# Mutating an antibody Fv against a Spartinivicinus PrcB family protein

A loop tyrosine is the only aromatic residue in this binding site, which also has two glutamates and a stretch of alternating hydrophobic and small polar patches. The target is a protease complex subunit PrcB family protein from Spartinivicinus, possibly just one domain of it.

Target sequence: MRKLFINTFAAISLLSANVTMADYSLADPISEPLPYSVIDQGVYSVEESKKLEVITDQGTLAARYYAENPSGGTGLPIIDFNEYLVLGIYMGTQPSGGFMIEVADVREKENKVIATVNSIEPGKRCAVITSLTSPYQLVQVKIPHAPMQVVFKETNQVMECE

Starting Fv: VH: QVQLQESGPGLVKPSETLSLTCSVSGASINRFEWIWIRQPAGKGLEWIGRFVPGERTFYNPSLRSRVTMSVDTSKNQFSLKLTSVTAADTAVYYCARIGELPGRPDDLSYWGQGTLVTVSS VL: DIQMTQSPATLSASVGDRVSITCRASQSYSHLVAWYQQKPGKAPKLLIYKSSDLQSGVPSRFSGSGSGSEFTLTISSLQPDDFAIYYCQQFRIRSITFGQGTKVEIK

This is the structural model for those sequences.
Amino acid sequence: MRKLFINTFAAISLLSANVTMADYSLADPISEPLPYSVIDQGVYSVEESKKLEVITDQGTLAARYYAENPSGGTGLPIIDFNEYLVLGIYMGTQPSGGFMIEVADVREKENKVIATVNSIEPGKRCAVITSLTSPYQLVQVKIPHAPMQVVFKETNQVMECE
Amino acid sequence: QVQLQESGPGLVKPSETLSLTCSVSGASINRFEWIWIRQPAGKGLEWIGRFVPGERTFYNPSLRSRVTMSVDTSKNQFSLKLTSVTAADTAVYYCARIGELPGRPDDLSYWGQGTLVTVSS
Amino acid sequence: DIQMTQSPATLSASVGDRVSITCRASQSYSHLVAWYQQKPGKAPKLLIYKSSDLQSGVPSRFSGSGSGSEFTLTISSLQPDDFAIYYCQQFRIRSITFGQGTKVEIK
């Protein structure tokens, strides 16, 4: 029934036509979402430089995880890198609290993983902790096959308060 | 105006626990980072621990097994305990706060006067 | 661990001299340096923050410079009140690093 509405919809020029025209305005028309989940995150990473990396083996993942969690954390699961990869995203040192970094979206397009990374900074009215921070995430991504090339897209957002 | 004052016993016996309290006036303990630092006579500065109330605490790895820090928000105070002390723990102990203003987290602008703790039998 | 190596350990100078103290980090990062003055029996006093910014109430003869891994505190014309021990310091995310100190003494 979507096909019939689209095919016959020279007439949905009403309210829905404006939304429909915006919807097809050439944002990524052929891509497939990939499942992903956060393995670990925090705001006090030992990695003090901005870094975006792809981790494809358990040894490297363990090195990163236990550098962040020297007392063991909740434990790192064994990951099958034939079915998954891990993204390590590090914002680097920031002047206060209120900064965050996150994987916002992960898609497959043209046999590549497209990972959108969003950096969030506090607006000038935000009450923030006077402490150096270093936000990070480790994110597990389900991939259809290994290896896959990863392309990072970066976005920036200012969090407004009040 | 922000003021910090260390208090506690000036003499501690070997193998016992050193306990100090920092009383804070002129600012709430919330939303700031607080630090304990010590200085043996004629020597350099050594950080002991740093914390943000309700967020996190980090200790100097050389002291990690013997040190704990705590906060009492109702009294606007934070405290240091160092267990199993030896003569090597004899020092002037300072409490301090990071930053003069919110958003300047990379300096120690407020210090207590310091309190000498001697470890002796 | 990041280490801050401060030099010289002792600096002998006369009133009116221009003196410089160097602090070198073992690794280059975006972190900035603070400088402190300490007199006998007193807590350290902040002089310079963000490597080059003068703290309120500190005389303009004090200045800071440097970036990356090397930082310098300069006193343009040494005064009697400036004979003290000077420390550089850097915050790391999970630790604090102090230089070993430089004693500035009268020649």

None of these binders was made or tested, so all structures and binding effects are predictions. Numbering is sequential along each chain. Binder residues carry VH or VL, and residues without a prefix are the target's. The parent is the best design going into each round.

## Round 1: VH F32Y

The VH F32Y variant's predicted binding was stronger than the starting design's, and it became the parent. The phenylalanine had rested against target T130, whereas the tyrosine made no steady contact in this model, so the contacts don't explain the gain.

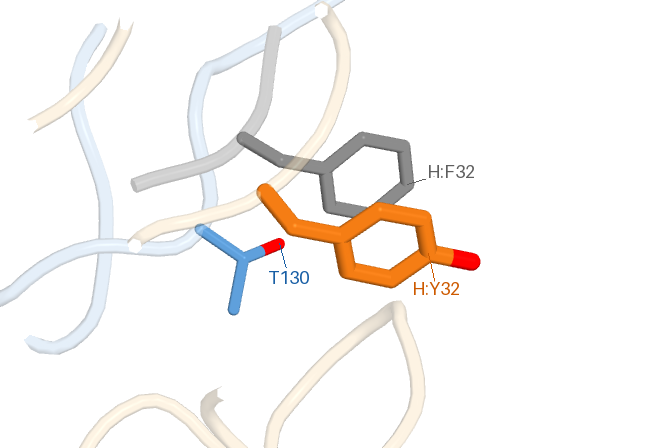
VH F32Y near T130, with the old side chain gray, the new one orange and target residues blue. Throughout, dashed lines are the polar contacts of just the one model drawn; the description keeps to bonds found in a majority of the models.

## Round 2: VL R94H

VL R94H badly underperformed the parent in predicted binding. The arginine had formed a salt bridge with target E68, hydrogen-bonded to the Y44 and E68 backbones, and touched V46. The variant could not be placed reliably, but a shorter, mostly neutral histidine probably cannot sustain that network.

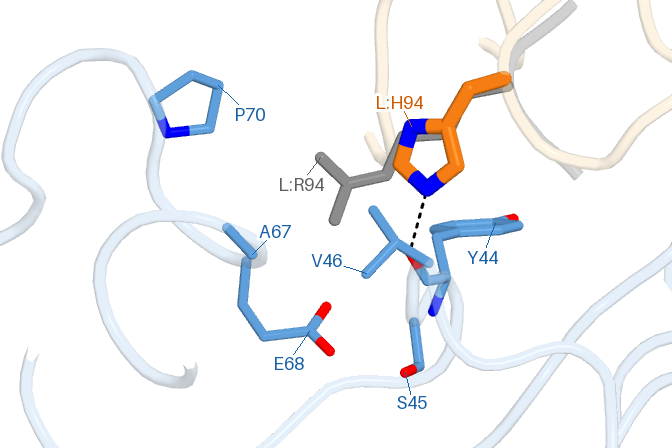
VL R94H with target Y44, V46 and E68.

## Round 3: VH R31G and VH P105A

Here's what VH R31G and VH P105A did together: they raised predicted affinity, and both were carried forward. The glycine made a backbone hydrogen bond with target T130, where the arginine had no steady contact. The alanine kept the proline's packing against T130, S131 and L132 but lost P95, which gained a backbone bond with VH G103. Smaller residues may have let the backbones approach, though neither mutation can be credited alone.

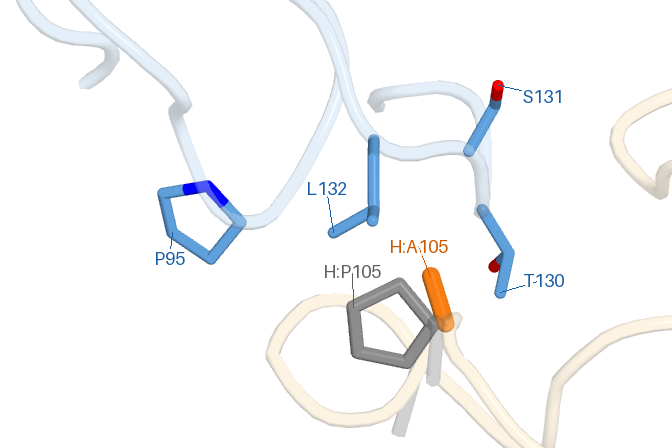
VH P105A with target P95, T130, S131 and L132.

## Round 4: VL R92Y

VL R92Y was predicted to be neutral for binding, so the parent stayed. Tyrosine still lay against target E48 but gave up the salt bridge, and VH A105 lost contact with L132. That charge pair therefore looked dispensable.

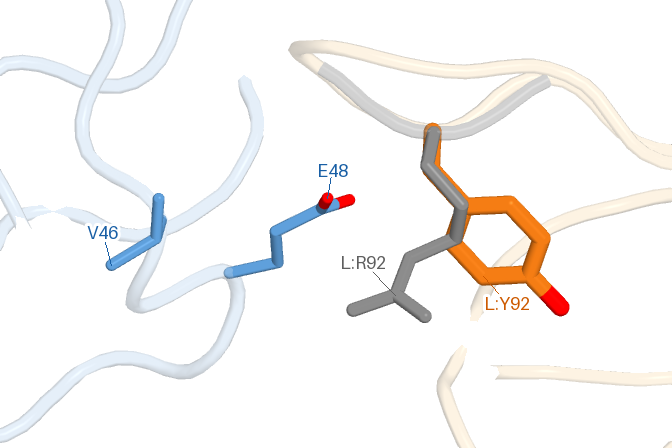
VL R92Y with target V46 and E48.

## Round 5: VH D106T and VL R92T

With VH D106T and VL R92T, computed binding was far weaker than the parent's. VH T106 touched target L132 as the aspartate had, while VL T92 lost the salt bridge and only grazed E48. VH R56 traded its S131 hydrogen bond for one to the E68 backbone, and VL F91 gained contact with L132. Lost packing at E48 may have mattered, but the mutations weren't separated.

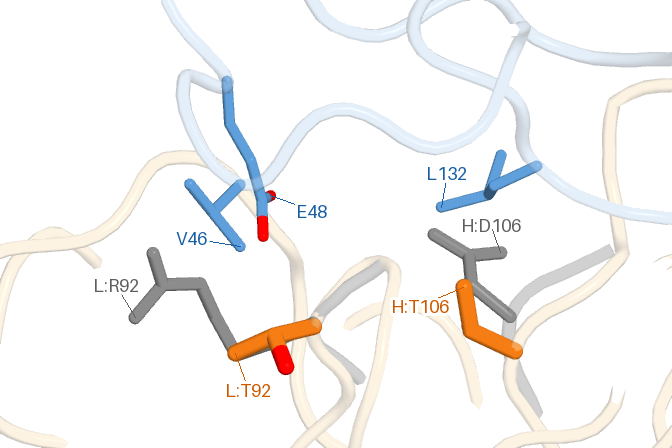
VL R92T and VH D106T with target V46, E48 and L132.

## Round 6: VH F58Y and VH R104P

The variant with VH F58Y and VH R104P fell far short of the parent in modelled binding. The tyrosine scarcely reached target Y44, where phenylalanine had packed, and the proline lost the arginine's faint T130 contact. The VH G103 bond to P95 also went, as did packing by VH Y32 on T130 and VH P102 on V128. Proline may have reshaped CDR-H3, although either mutation could be responsible.

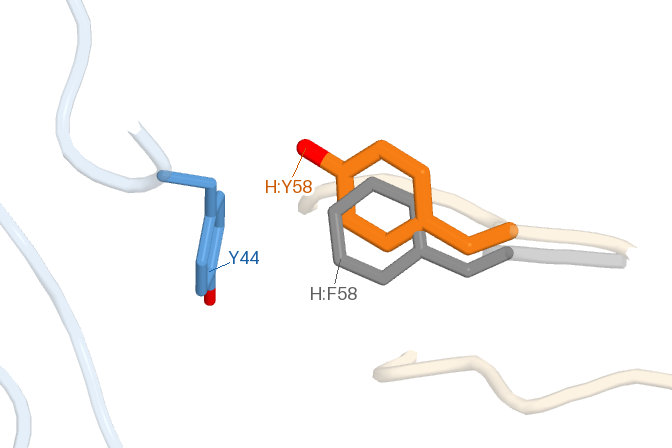
VH F58Y with target Y44.

## Round 7: VL R94K

VL R94K sharply lowered predicted affinity. Lysine lay against target Y44 and V46 but made neither the E68 salt bridge nor the hydrogen bonds to the backbone. Positive charge alone seemed insufficient, probably because arginine's guanidinium can donate to several acceptors spread across one plane.

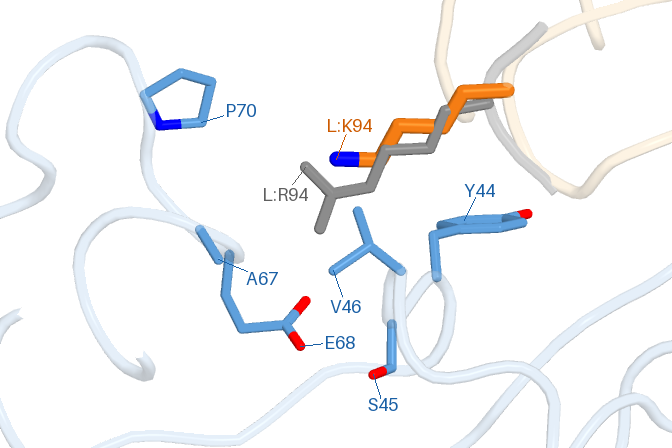
VL R94K with target Y44, V46 and E68.

## Round 8: VL I93E

VL I93E was predicted to be highly detrimental to binding. The isoleucine had nestled among target Y44, E48, L132, T133 and S134, with its backbone hydrogen-bonded to E48. No trustworthy pose emerged for the variant, but burying a carboxylate beside E48 would plausibly be costly.

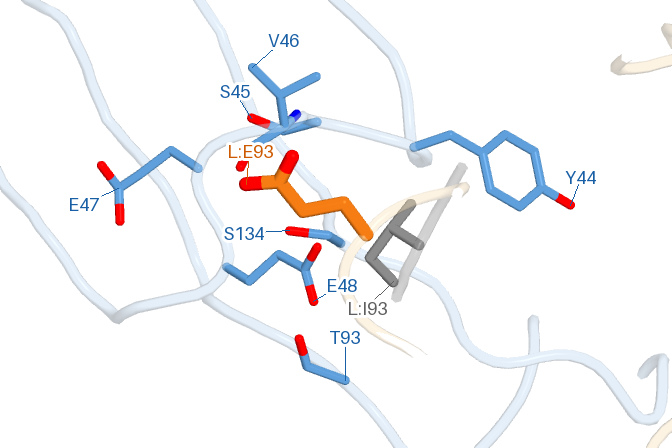
VL I93E, laid onto the earlier design's pose, with target Y44, E48 and S134.

## Round 9: VH A105V

The VH A105V variant's modelled binding was weaker than the parent's. Valine kept the contacts with target T130, S131 and L132 and added P95, but VH D106 came off L132. The branched side chain may have crowded its own loop.

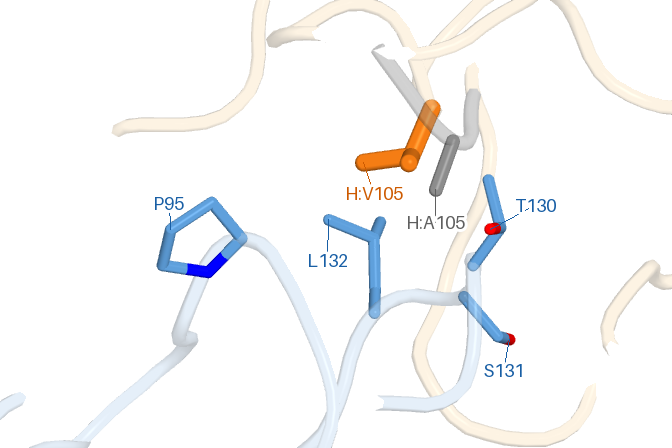
VH A105V with target P95, T130, S131 and L132.

## Round 10: VL I93H

VL I93H trailed the parent by a wide margin in predicted binding. Its placement was too uncertain to read contacts from. A flat, polar ring presumably fitted poorly where isoleucine had sat between target Y44 and L132.

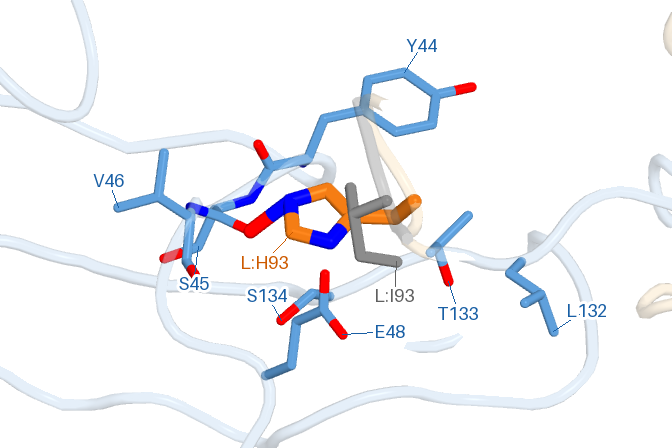
VL I93H with target Y44, E48, L132 and S134.

## Round 11: VH P102V

Here's what VH P102V did: it lowered computed affinity. Proline had leaned on target V128, while valine only brushed T130. The backbone bonds from VH G31 and VH G103 disappeared, as did VH Y32 packing on T130, although VH I98 picked up T130 and VL I93 picked up T93. The proline ring may have been holding CDR-H3 in shape.

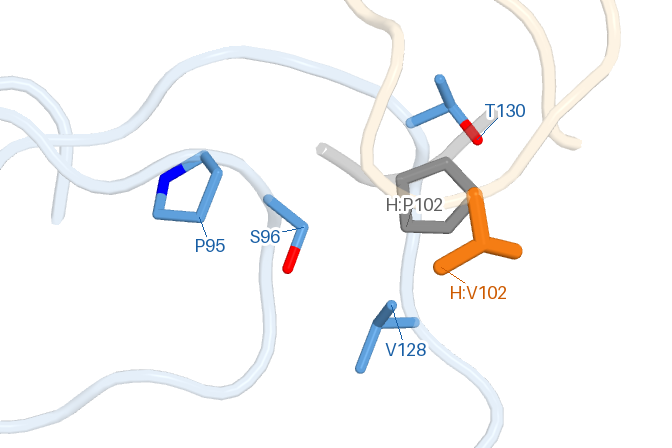
VH P102V with target P95, V128 and T130.

## Round 12: VH R56L and VH R104K

Together, VH R56L and VH R104K were predicted to be very harmful to binding, and the complex could not be modelled with confidence. VH R56 had packed against target Y44 and hydrogen-bonded to S131, whereas VH R104 hardly touched T130. Leucine's side chain cannot make that bond, so it is the likelier cause, though it wasn't tried alone.

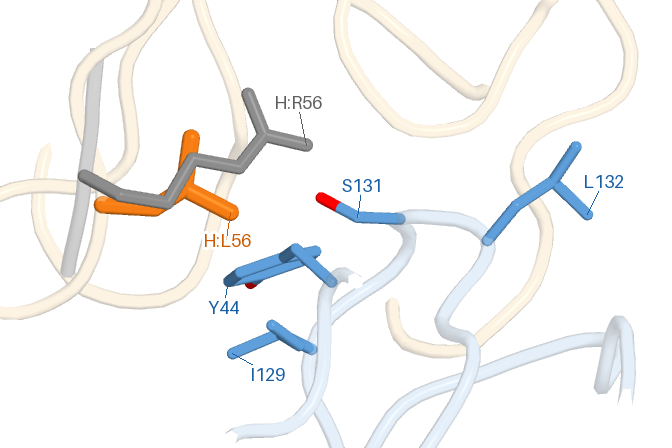
VH R56L with target Y44, I129 and S131.

## Round 13: VH G103L

For VH G103L, predicted binding was weaker than the parent's. Leucine replaced the backbone hydrogen bond to target P95 with packing, while VH P102 lost its packing on V128 and VL R94 its packing on E68. Glycine's flexibility probably allowed the bonding geometry.

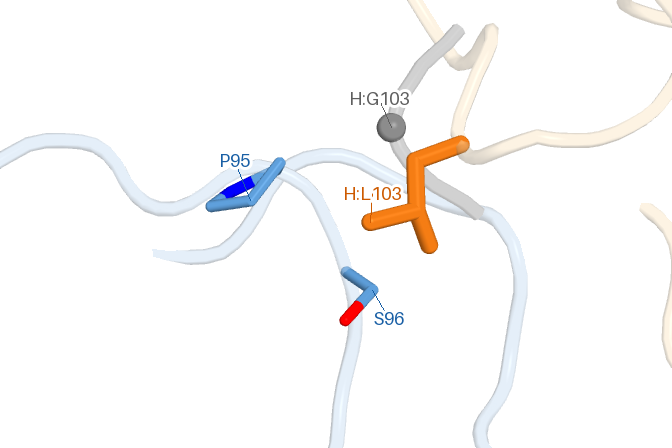
VH G103L with target P95 and S96.

## Round 14: VL F91L

VL F91L outperformed the parent in predicted binding and was carried forward. Phenylalanine had only skimmed target L132, but leucine settled against it, while VH A105 lost its own L132 contact. A flexible aliphatic side chain may meet that leucine more snugly than a rigid ring.

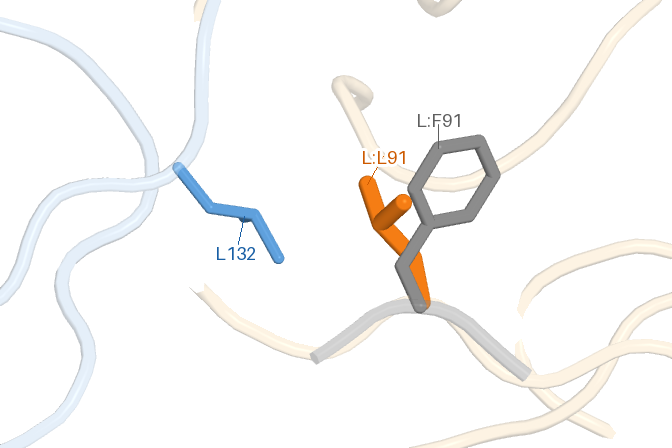
VL F91L with target L132.

## Round 15: VL R92T and VL I93N

Combining VL R92T with VL I93N greatly reduced modelled affinity. Threonine kept little of the arginine's contact with target E48. Asparagine held on to Y44 and E48 and bonded to the S45 backbone, but lost L132, T133 and S134. Hydrogen bonds from VH E55 to Y44 and VH R56 to S131 also went. Lost hydrophobic packing would fit the other VL I93 variants, though VL R92T may have contributed.

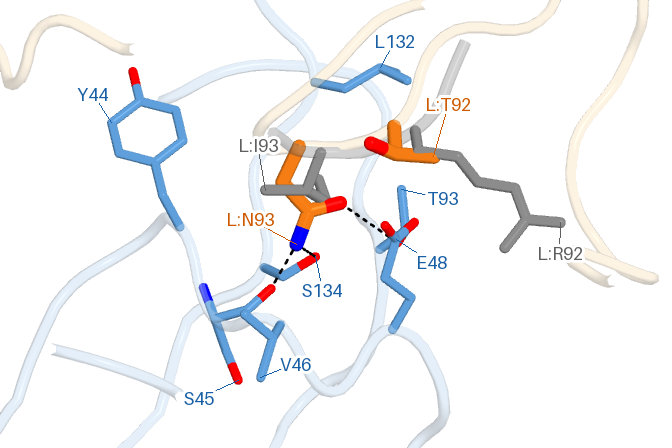
VL I93N and VL R92T with target Y44, S45, E48 and L132.

## Round 16: VH G31N

VH G31N came out neutral for predicted binding and was not kept. Asparagine made the same backbone hydrogen bond with target T130 as glycine, which probably explains the tie.

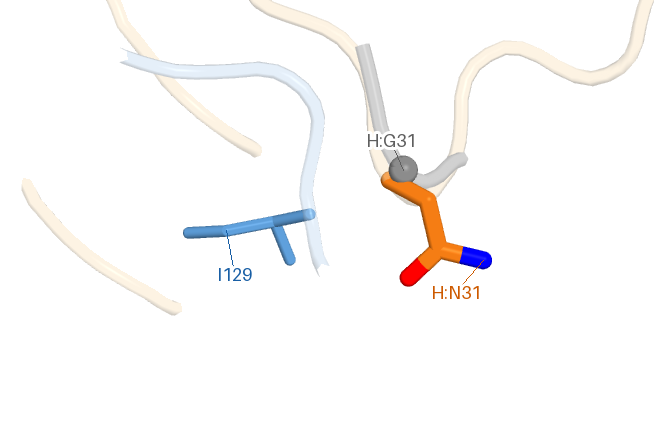
VH G31N with target I129.

## Round 17: VH G99P

The VH G99P variant's computed binding was much weaker than the parent's. Glycine had only a glancing contact with target T130, and proline had no steady one. VH E100 gained contacts with S131 and L132, and VL I93 with T93, but VH P102 lost V128, VH G103 its P95 bond, and VH A105 its T130 packing. Proline's restricted backbone likely rearranged CDR-H3.

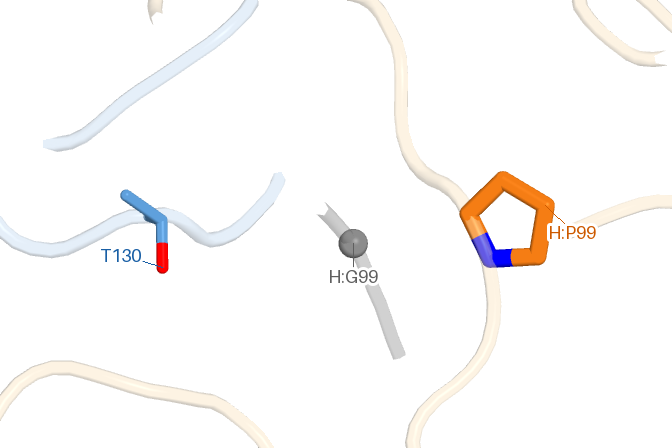
VH G99P with target T130.

## The final design and what this target wants

The best design came from round 14 and carried VH R31G, VH F32Y, VH P105A and VL F91L. Its predicted binding was far better than the start's, and its interface was modelled with confidence, with VH Y32 resting on target T130.

Final Fv: VH: QVQLQESGPGLVKPSETLSLTCSVSGASINGYEWIWIRQPAGKGLEWIGRFVPGERTFYNPSLRSRVTMSVDTSKNQFSLKLTSVTAADTAVYYCARIGELPGRADDLSYWGQGTLVTVSS VL: DIQMTQSPATLSASVGDRVSITCRASQSYSHLVAWYQQKPGKAPKLLIYKSSDLQSGVPSRFSGSGSGSEFTLTISSLQPDDFAIYYCQQLRIRSITFGQGTKVEIK

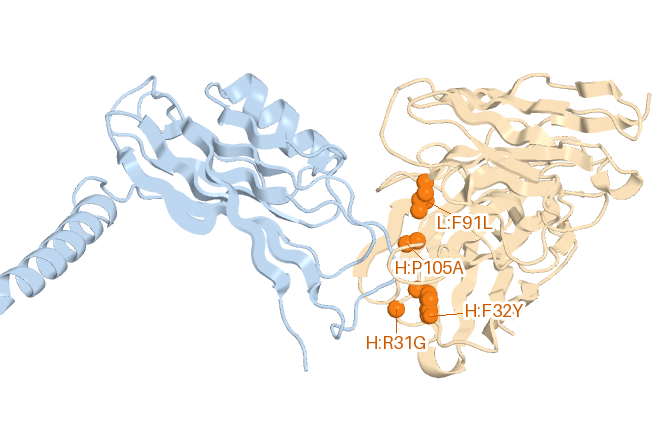
The final complex, with the target pale blue, the binder pale orange and side chains that differ from the start as orange spheres.

The predictions favor a CDR-L3 with arginine at VL 94 for target E68 and the Y44 backbone, isoleucine at VL 93 between Y44 and L132, and leucine at VL 91 against L132. VL 92 accepted arginine or tyrosine, both large enough to pack against E48. In CDR-H2, the models support keeping VH E55, VH R56 and VH F58 around Y44, although none was mutated alone.

Along target P95, V128 and T130, the predictions favor close backbone contact: glycine or asparagine at VH 31, tyrosine beside it at VH 32, and a CDR-H3 with VH G99, VH P102, VH G103 and VH A105. They argue against polar or charged residues at VL 93, lysine or histidine at VL 94, extra bulk at VH 103 or VH 105, and adding a proline at VH 99 or removing the one at VH 102.